The target is a response regulator receiver protein from Nostoc, possibly a single domain of it, and the binder is a 66-residue minibinder. Nothing here comes from a binding experiment: every structure and outcome is a computed prediction.

Target sequence: MLKSSNDLHPNKDRKLLEEIPPKKLLSLKGLKVLAVDDNEDCLCIIAFVLEDYQAQIKRALSADEAIEAVVEWKPDILISDIAMPGKDGYSLIRSIRKKEILEGGFLPAVALTSYWCQDELDQAMDAGFQKLIRKPFEADELVAILIKLTQDT

Starting binder: SDEESLRMVQSFKRQIKEYPNDEDALKEIYEATEKLYHQVSSPLLKWMLQILLKAARTLIEIVRAQ

Modelled complex:
Amino acid sequence: MLKSSNDLHPNKDRKLLEEIPPKKLLSLKGLKVLAVDDNEDCLCIIAFVLEDYQAQIKRALSADEAIEAVVEWKPDILISDIAMPGKDGYSLIRSIRKKEILEGGFLPAVALTSYWCQDELDQAMDAGFQKLIRKPFEADELVAILIKLTQDT
Amino acid sequence: SDEESLRMVQSFKRQIKEYPNDEDALKEIYEATEKLYHQVSSPLLKWMLQILLKAARTLIEIVRAQ
């Protein structure tokens, strides 16, 4: 049995260990994950981790591809790098949040960064992400966050 | 090459899933994975191999604890 918790930022300070469900009950079967990064290596890692949990994963190499996938594929959760050429992850999430104001819905979103500091965390939350993860990330960390954000909604 | 190393990474991942309760097999996979980790220089491959090392170690600990 998976239990949700208030491990979301606290306002934004997270106790990740409290939020990790028992491993033998962890499944992402049926969950549609859109992964966005201009660097295929990070997309490979996300797929490498999540394929063991039976998630459906769609990859996008740009914010524009991601917006198309949001409209056409309708993911359950977004994982997006922030630092992308052209439209960055902040631009992407702001576009999604604007669409949600006009059309309804809410797409949970996780930001990825190679550089983590308090200003970047604050900026990610202000833009509309629910969680910021520093690369390289642990497999357990990613899975726990996806469960928390999709099964607590 | 990085392509050969990636194929080995995928093979190790598959083997861990095939033998989740076989401590001796998991130890052999762990050692092979660790050897490859020290041979590759690619940060991506090192990242993948660290994930596999943790997975194999976790399963070994579970098997030992019953």

The binder meets the target with its first and third helices. From helix 1, Val9, Gln10 and Lys13 rest on the target's Phe48, while Lys13 and Lys17 form salt bridges with the target's Asp52. From helix 3, Leu44, Met48, Ile51 and Leu52 cover a patch made of the target's Asp41, Ile45 and Phe48. The binder's Trp47 reaches the target loop around Phe137, and its Lys54 pairs with the target's Asp140.

Substitutions are always in the binder. Each round is compared with the baseline, the best design so far.

## Round 1

K17M replaces a lysine paired with the target's Asp52, and L44T a leucine lying against the target's Asp41 and Ile45. The variant ranks lower and has no reliable pose. Methionine cannot form the salt bridge and threonine offers less nonpolar surface, so either could be responsible.

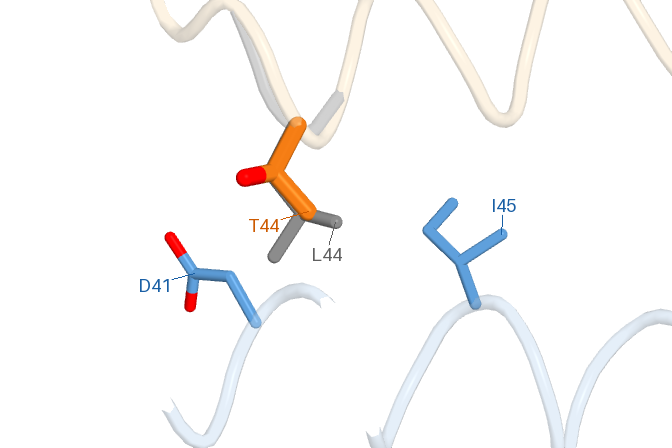
L44T beside the target's Asp41 and Ile45, overlaid on the earlier pose, with the old side chain gray, the new one orange and target residues blue. These views use one predicted model apiece and draw its polar contacts as dashes; the text goes by what most predictions agree on, which may be fewer bonds.

## Round 2

W47R and A55K both fall in helix 3. Trp47 touches the target's Ile45, Lys135, Pro136 and Phe137 and hydrogen-bonds to the Phe137 backbone; Ala55 has no steady partner. The modelled interaction gets much stronger, and this becomes the baseline.

Arg47 keeps the Ile45 contact and the backbone bond but gives up the other packing, while Lys55 makes no lasting contact. The binder shifts: its Lys54 now pairs with the target's Glu138, its Lys13 adds the target's Glu51, and its Leu44 adds the target's Cys44. A flexible hydrogen-bond donor may allow a better fit than the rigid indole, though the two substitutions cannot be credited separately.

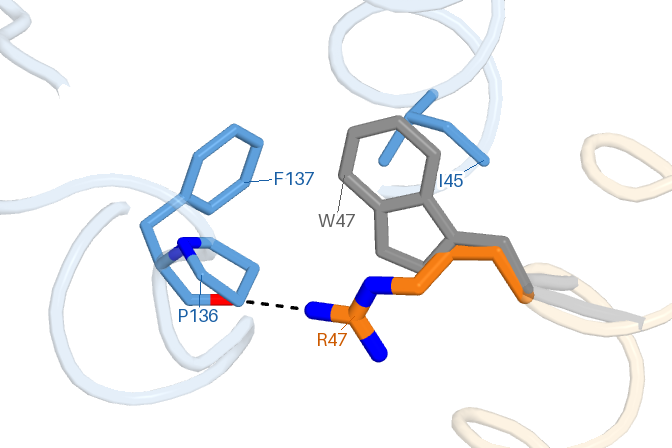
W47R with the target's Ile45, Pro136 and Phe137, the old binder overlaid on the new pose.

## Round 3

M48F and L52Y put rings in place of two helix 3 side chains that rest on the target's Phe48. Together they are predicted to destabilize the complex severely, and no dependable pose emerges. The added bulk may crowd the target's own ring.

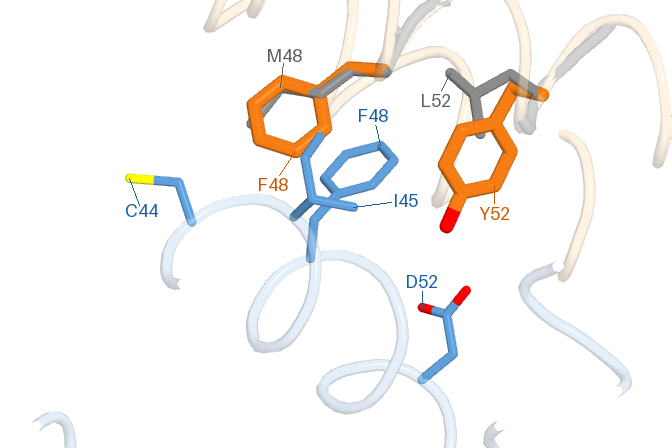
M48F and L52Y on the earlier pose, near the target's Cys44, Ile45, Phe48 and Asp52.

## Round 4

D22W alters a loop residue with no regular target contact, and L44K the leucine covering the target's Asp41, Cys44 and Ile45. This design ranks far lower, with its placement uncertain. Although Asp41 is acidic, a charged side chain probably suits the nonpolar remainder of that patch poorly.

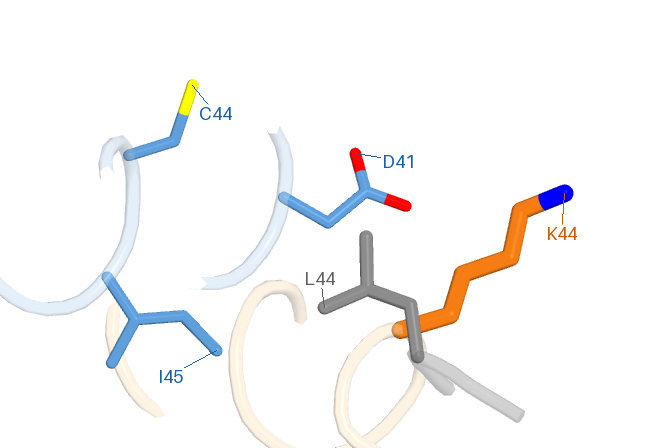
L44K beside the target's Asp41, Cys44 and Ile45.

## Round 5

E28A changes a helix 2 residue outside the interface. R47K replaces the arginine that touches the target's Ile45 and bonds to its Phe137 backbone, and M48F the methionine on the target's Phe48. The modelled interaction weakens sharply.

In a shifted pose, the binder's new Phe48 spreads over the target's Cys44, Ile45 and Phe48, while Lys47 keeps Ile45 but loses the hydrogen bond. Broader packing does not rescue the design, and the missing bond may be part of the cost.

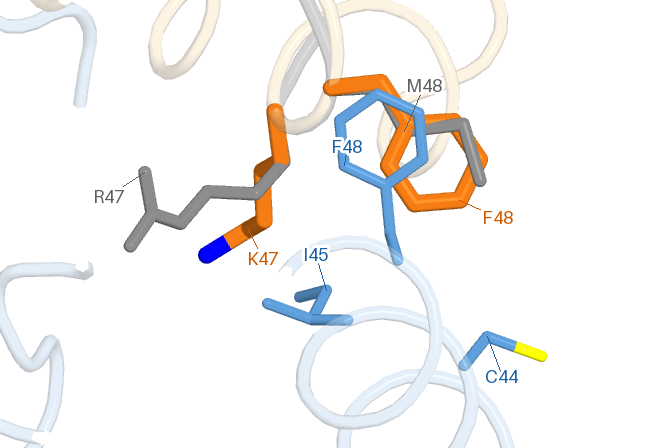
M48F and R47K near the target's Cys44, Ile45 and Phe48, the old binder overlaid on the new pose.

## Round 6

K17N replaces the lysine paired with the target's Asp52, E28M a noncontacting glutamate, and L44S the leucine on the target's Asp41, Cys44 and Ile45. The set is predicted to be very harmful.

Asn17 still hydrogen-bonds to Asp52, without the charge pairing, and Ser44 touches only Asp41. As the binder moves, its Gln10 meets the target's Phe48 and its Met48 the target's Cys44, apparently too little to offset those losses.

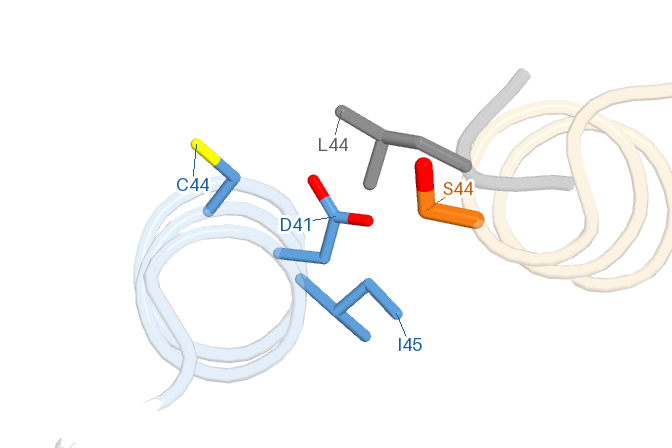
L44S with the target's Asp41, Cys44 and Ile45.

## Round 7

K35W and L44W introduce tryptophans, one at a helix 2 position with no steady contact, the other over the target's Asp41, Cys44 and Ile45. The result ranks well below the baseline.

Trp44 keeps Asp41 and Ile45 but trades the target's Cys44 for Cys42, and Trp35 finds no partner. The pose shifts, with the binder's Gln10 and Met48 gaining the same contacts as in round 6. Tryptophan may be too large to sit as leucine does.

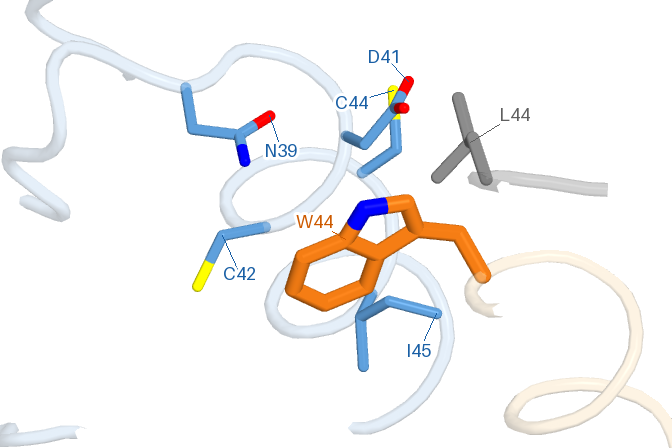
L44W among the target's Asn39, Asp41, Cys42, Cys44 and Ile45.

## Round 8

R47Q replaces the arginine contacting the target's Ile45 and Phe137 backbone, and K54R the lysine paired with the target's Glu138. The modelled interaction gets weaker. In the altered pose Arg54 preserves the salt bridge, whereas Gln47 touches only Ile45. The shorter side chain's failure to bond to Phe137 is the likelier cause.

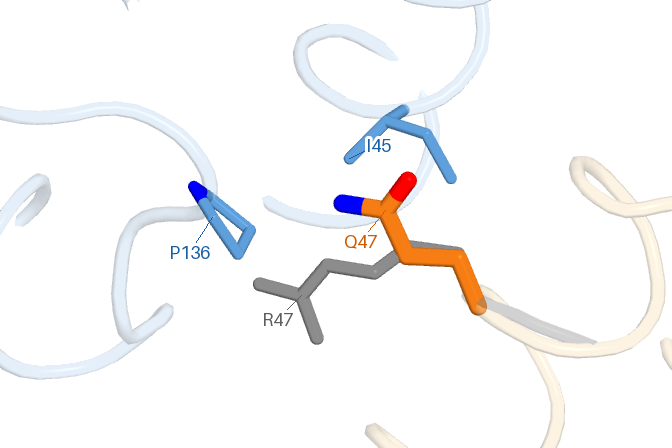
R47Q near the target's Ile45 and Pro136, the old binder overlaid on the new pose.

## Round 9

F12Y, A32E and K55F change one residue in each helix, none in steady contact with the target. They are predicted to destabilize the complex greatly. The binder moves and Glu32 meets the target's Leu2, while Tyr12 and Phe55 gain no partner. These contacts do not explain the drop.

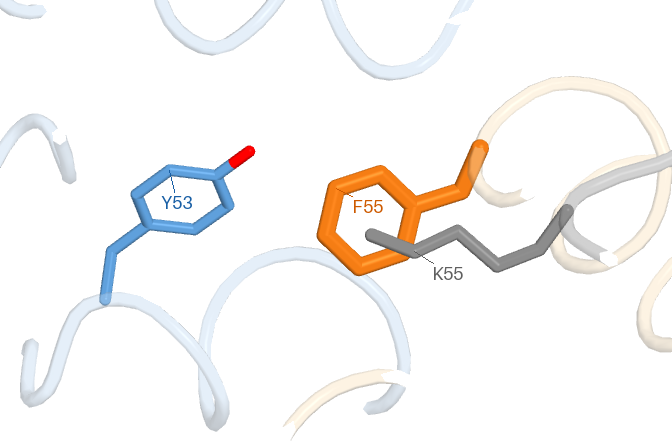
K55F near the target's Tyr53.

## Round 10

K13F replaces a lysine that packs against the target's Phe48 and Asp52, bonds to the Phe48 backbone, and pairs with Glu51 and Asp52. Y19F alters a noncontacting loop residue. The variant ranks far lower and cannot be placed reliably. A phenyl ring supplies neither charge nor a hydrogen-bond donor, which points to position 13.

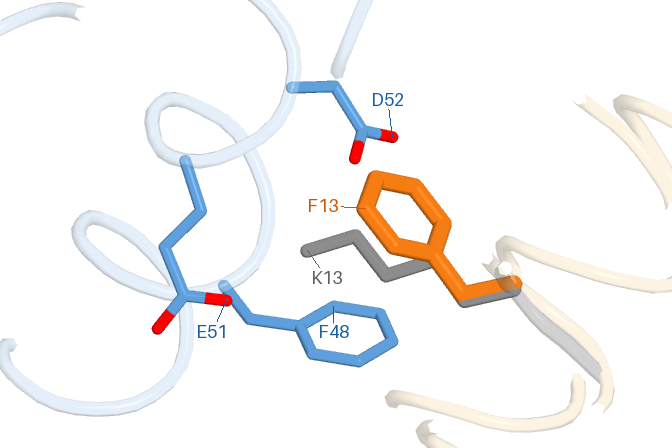
K13F on the earlier pose, beside the target's Phe48, Glu51 and Asp52.

## Round 11

Q15E in helix 1 and A32I in helix 2 replace residues with no regular target partner. The pair is predicted to be harmless, ranking about level with the baseline, and is not carried forward. The pose shifts, but neither new side chain engages the target, which fits the neutral result.

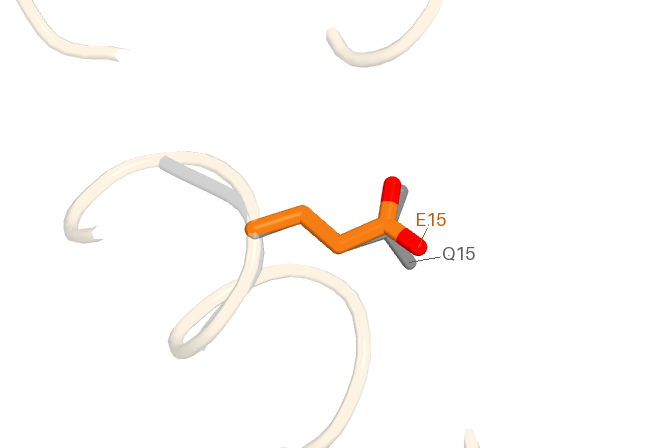
Q15E, with the old binder overlaid on the new pose and no target residue close enough to draw.

## Round 12

K13R changes the lysine engaging the target's Phe48, Glu51 and Asp52, E28D a noncontacting glutamate, and L52K a leucine on the target's Phe48. The combination is predicted to be harmful.

Although the binder shifts, Arg13 reproduces the lysine's contacts, and Lys52 still touches Phe48 while adding a salt bridge to the target's Asp52. The contact pattern alone gives no reason for the loss; perhaps a charged group is costly where leucine covered the ring.

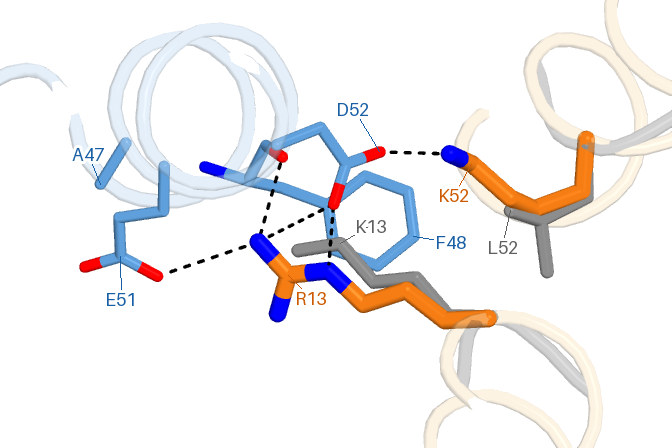
K13R and L52K near the target's Ala47, Phe48, Glu51 and Asp52, the old binder overlaid on the new pose.

## Round 13

Q15M and L36A change residues outside the interface, and M48E the methionine against the target's Phe48. The modelled interaction becomes far weaker, leaving no trustworthy pose. A carboxylate probably fits this nonpolar patch badly, and shortening Leu36 could also loosen the binder's fold.

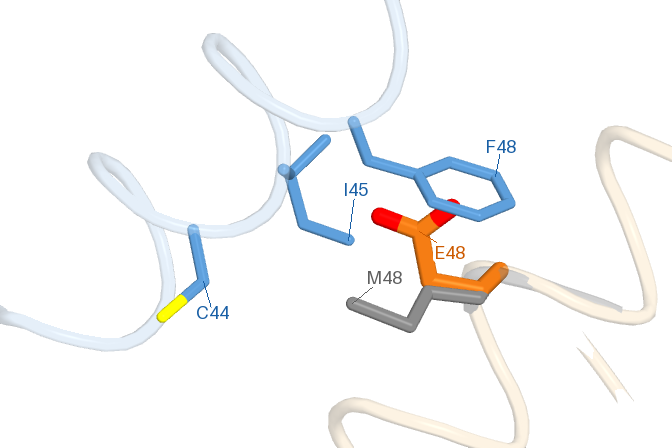
M48E on the earlier pose, facing the target's Cys44, Ile45 and Phe48.

## Round 14

Y19F, at a loop position with no steady contact, is paired with R47K, at the arginine touching the target's Ile45 and Phe137 backbone. The design ranks lower. The pose changes and Lys47 again keeps only Ile45. As in rounds 5 and 8, losing the backbone bond accompanies a drop, suggesting that arginine's reach and guanidinium group matter beyond its charge.

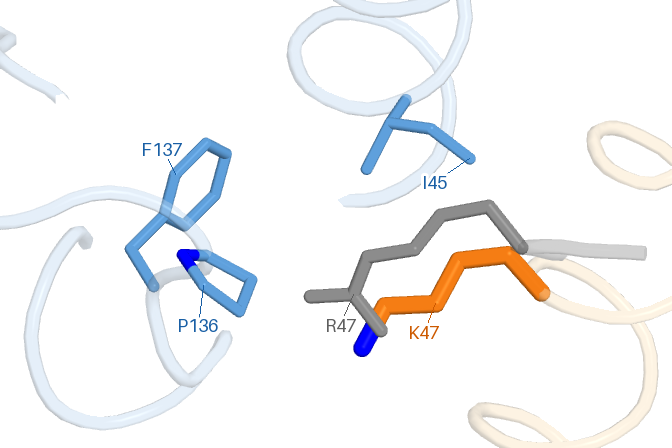
R47K with the target's Ile45, Pro136 and Phe137.

## Round 15

E18A in helix 1, P20I in the following loop and K55M in helix 3 replace residues without lasting target contacts. The prediction is a large destabilization of the complex, with no settled pose. No direct contact accounts for it, though losing proline could disturb the binder's turn.

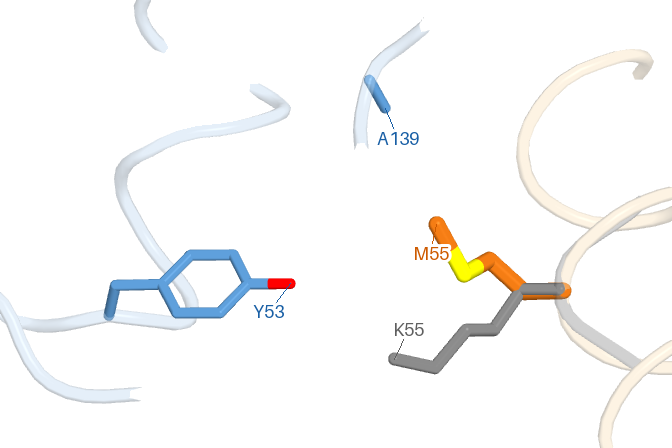
K55M on the earlier pose, near the target's Tyr53 and Ala139.

## Round 16

F12L and Q15Y in helix 1 join K55N in helix 3; none of the old residues steadily touches the target. This variant falls far below the baseline in rank, and its pose is unreliable. The contacts leave the cause open. Positions 12 and 55 also changed together in round 9, so either may matter indirectly.

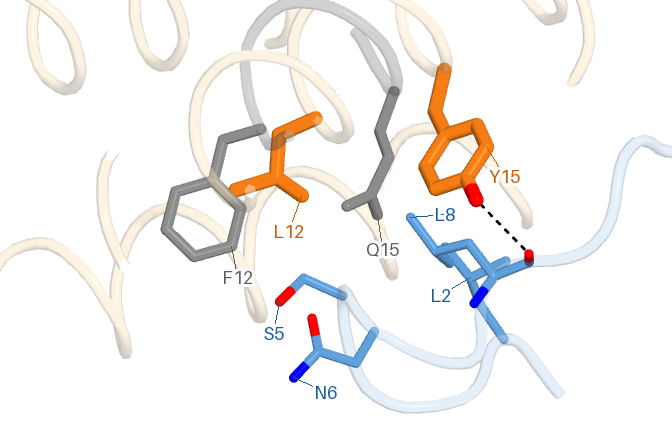
Q15Y and F12L near the target's Leu2, Ser5, Asn6 and Leu8.

## Round 17

K13P replaces the lysine contacting the target's Phe48, Glu51 and Asp52, and D22Y a noncontacting loop aspartate. The predicted harm is large, and the model finds no convincing placement. Proline removes the charge and the hydrogen-bond donor, and probably distorts helix 1 as well.

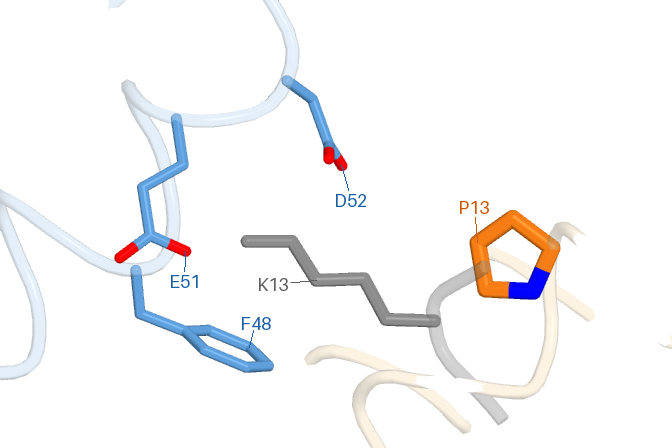
K13P on the earlier pose, beside the target's Phe48, Glu51 and Asp52.

## Round 18

V9I enlarges a valine resting on the target's Phe48. E31G in helix 2 and I62E in helix 3 replace residues with no steady contact. The modelled interaction gets stronger, and all three are carried forward.

In the shifted pose, Ile9 stays on Phe48, Gly31 has no target partner, and Glu62 forms a new salt bridge with the target's Lys23. That charge pair and a slightly fuller cover of the ring are plausible contributors, but neither is tested alone.

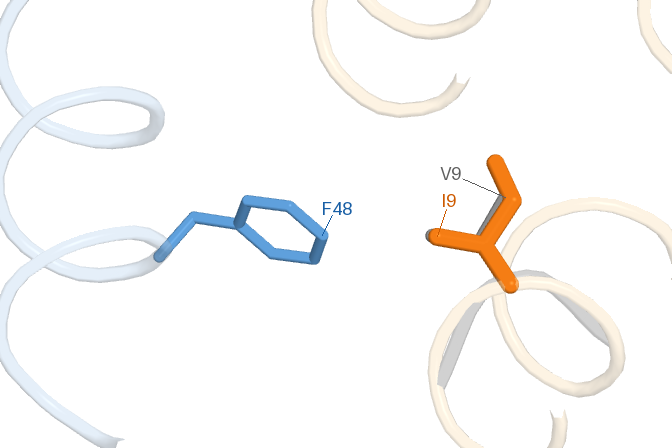
V9I against the target's Phe48, the old binder overlaid on the new pose.

## What the predictions favor

The best design is that of round 18, carrying V9I, E31G, W47R, A55K and I62E. It ranks far higher than the start, and its interface is predicted with confidence.

Final binder: SDEESLRMIQSFKRQIKEYPNDEDALKEIYGATEKLYHQVSSPLLKRMLQILLKKARTLIEEVRAQ

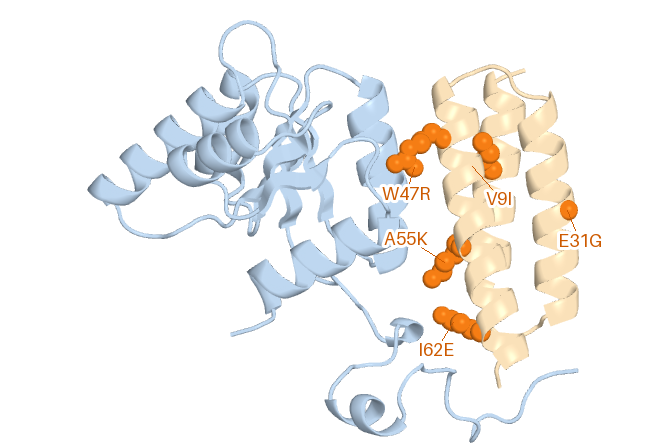
The final complex, with the target pale blue, the binder pale orange and side chains that differ from the start as orange spheres.

Every round combines substitutions, so preferences at single positions are inferences. The predictions favor medium-sized nonpolar side chains around the target's Phe48, supplied by the binder's Ile9, Met48, Ile51 and Leu52, and leucine at binder position 44 over the target's Asp41, Cys44 and Ile45. Variants with aromatic or charged residues at binder positions 44, 48 or 52, or small polar ones at 44, all rank lower.

Around that patch, the predictions favor long polar side chains with matched partners. The binder's Lys13 pairs with the target's Glu51 and Asp52 and bonds to the Phe48 backbone, and its Lys17 ends up bonding to the Asp52 backbone. Binder Arg47 reaches the target's Phe137 backbone, which lysine and glutamine fail to do. Binder Lys54 and Glu62 complement the target's Glu138 and Lys23. The models argue against removing the positive charge at binder position 13, and against assuming that an added contact helps or that a residue outside the interface is free to change.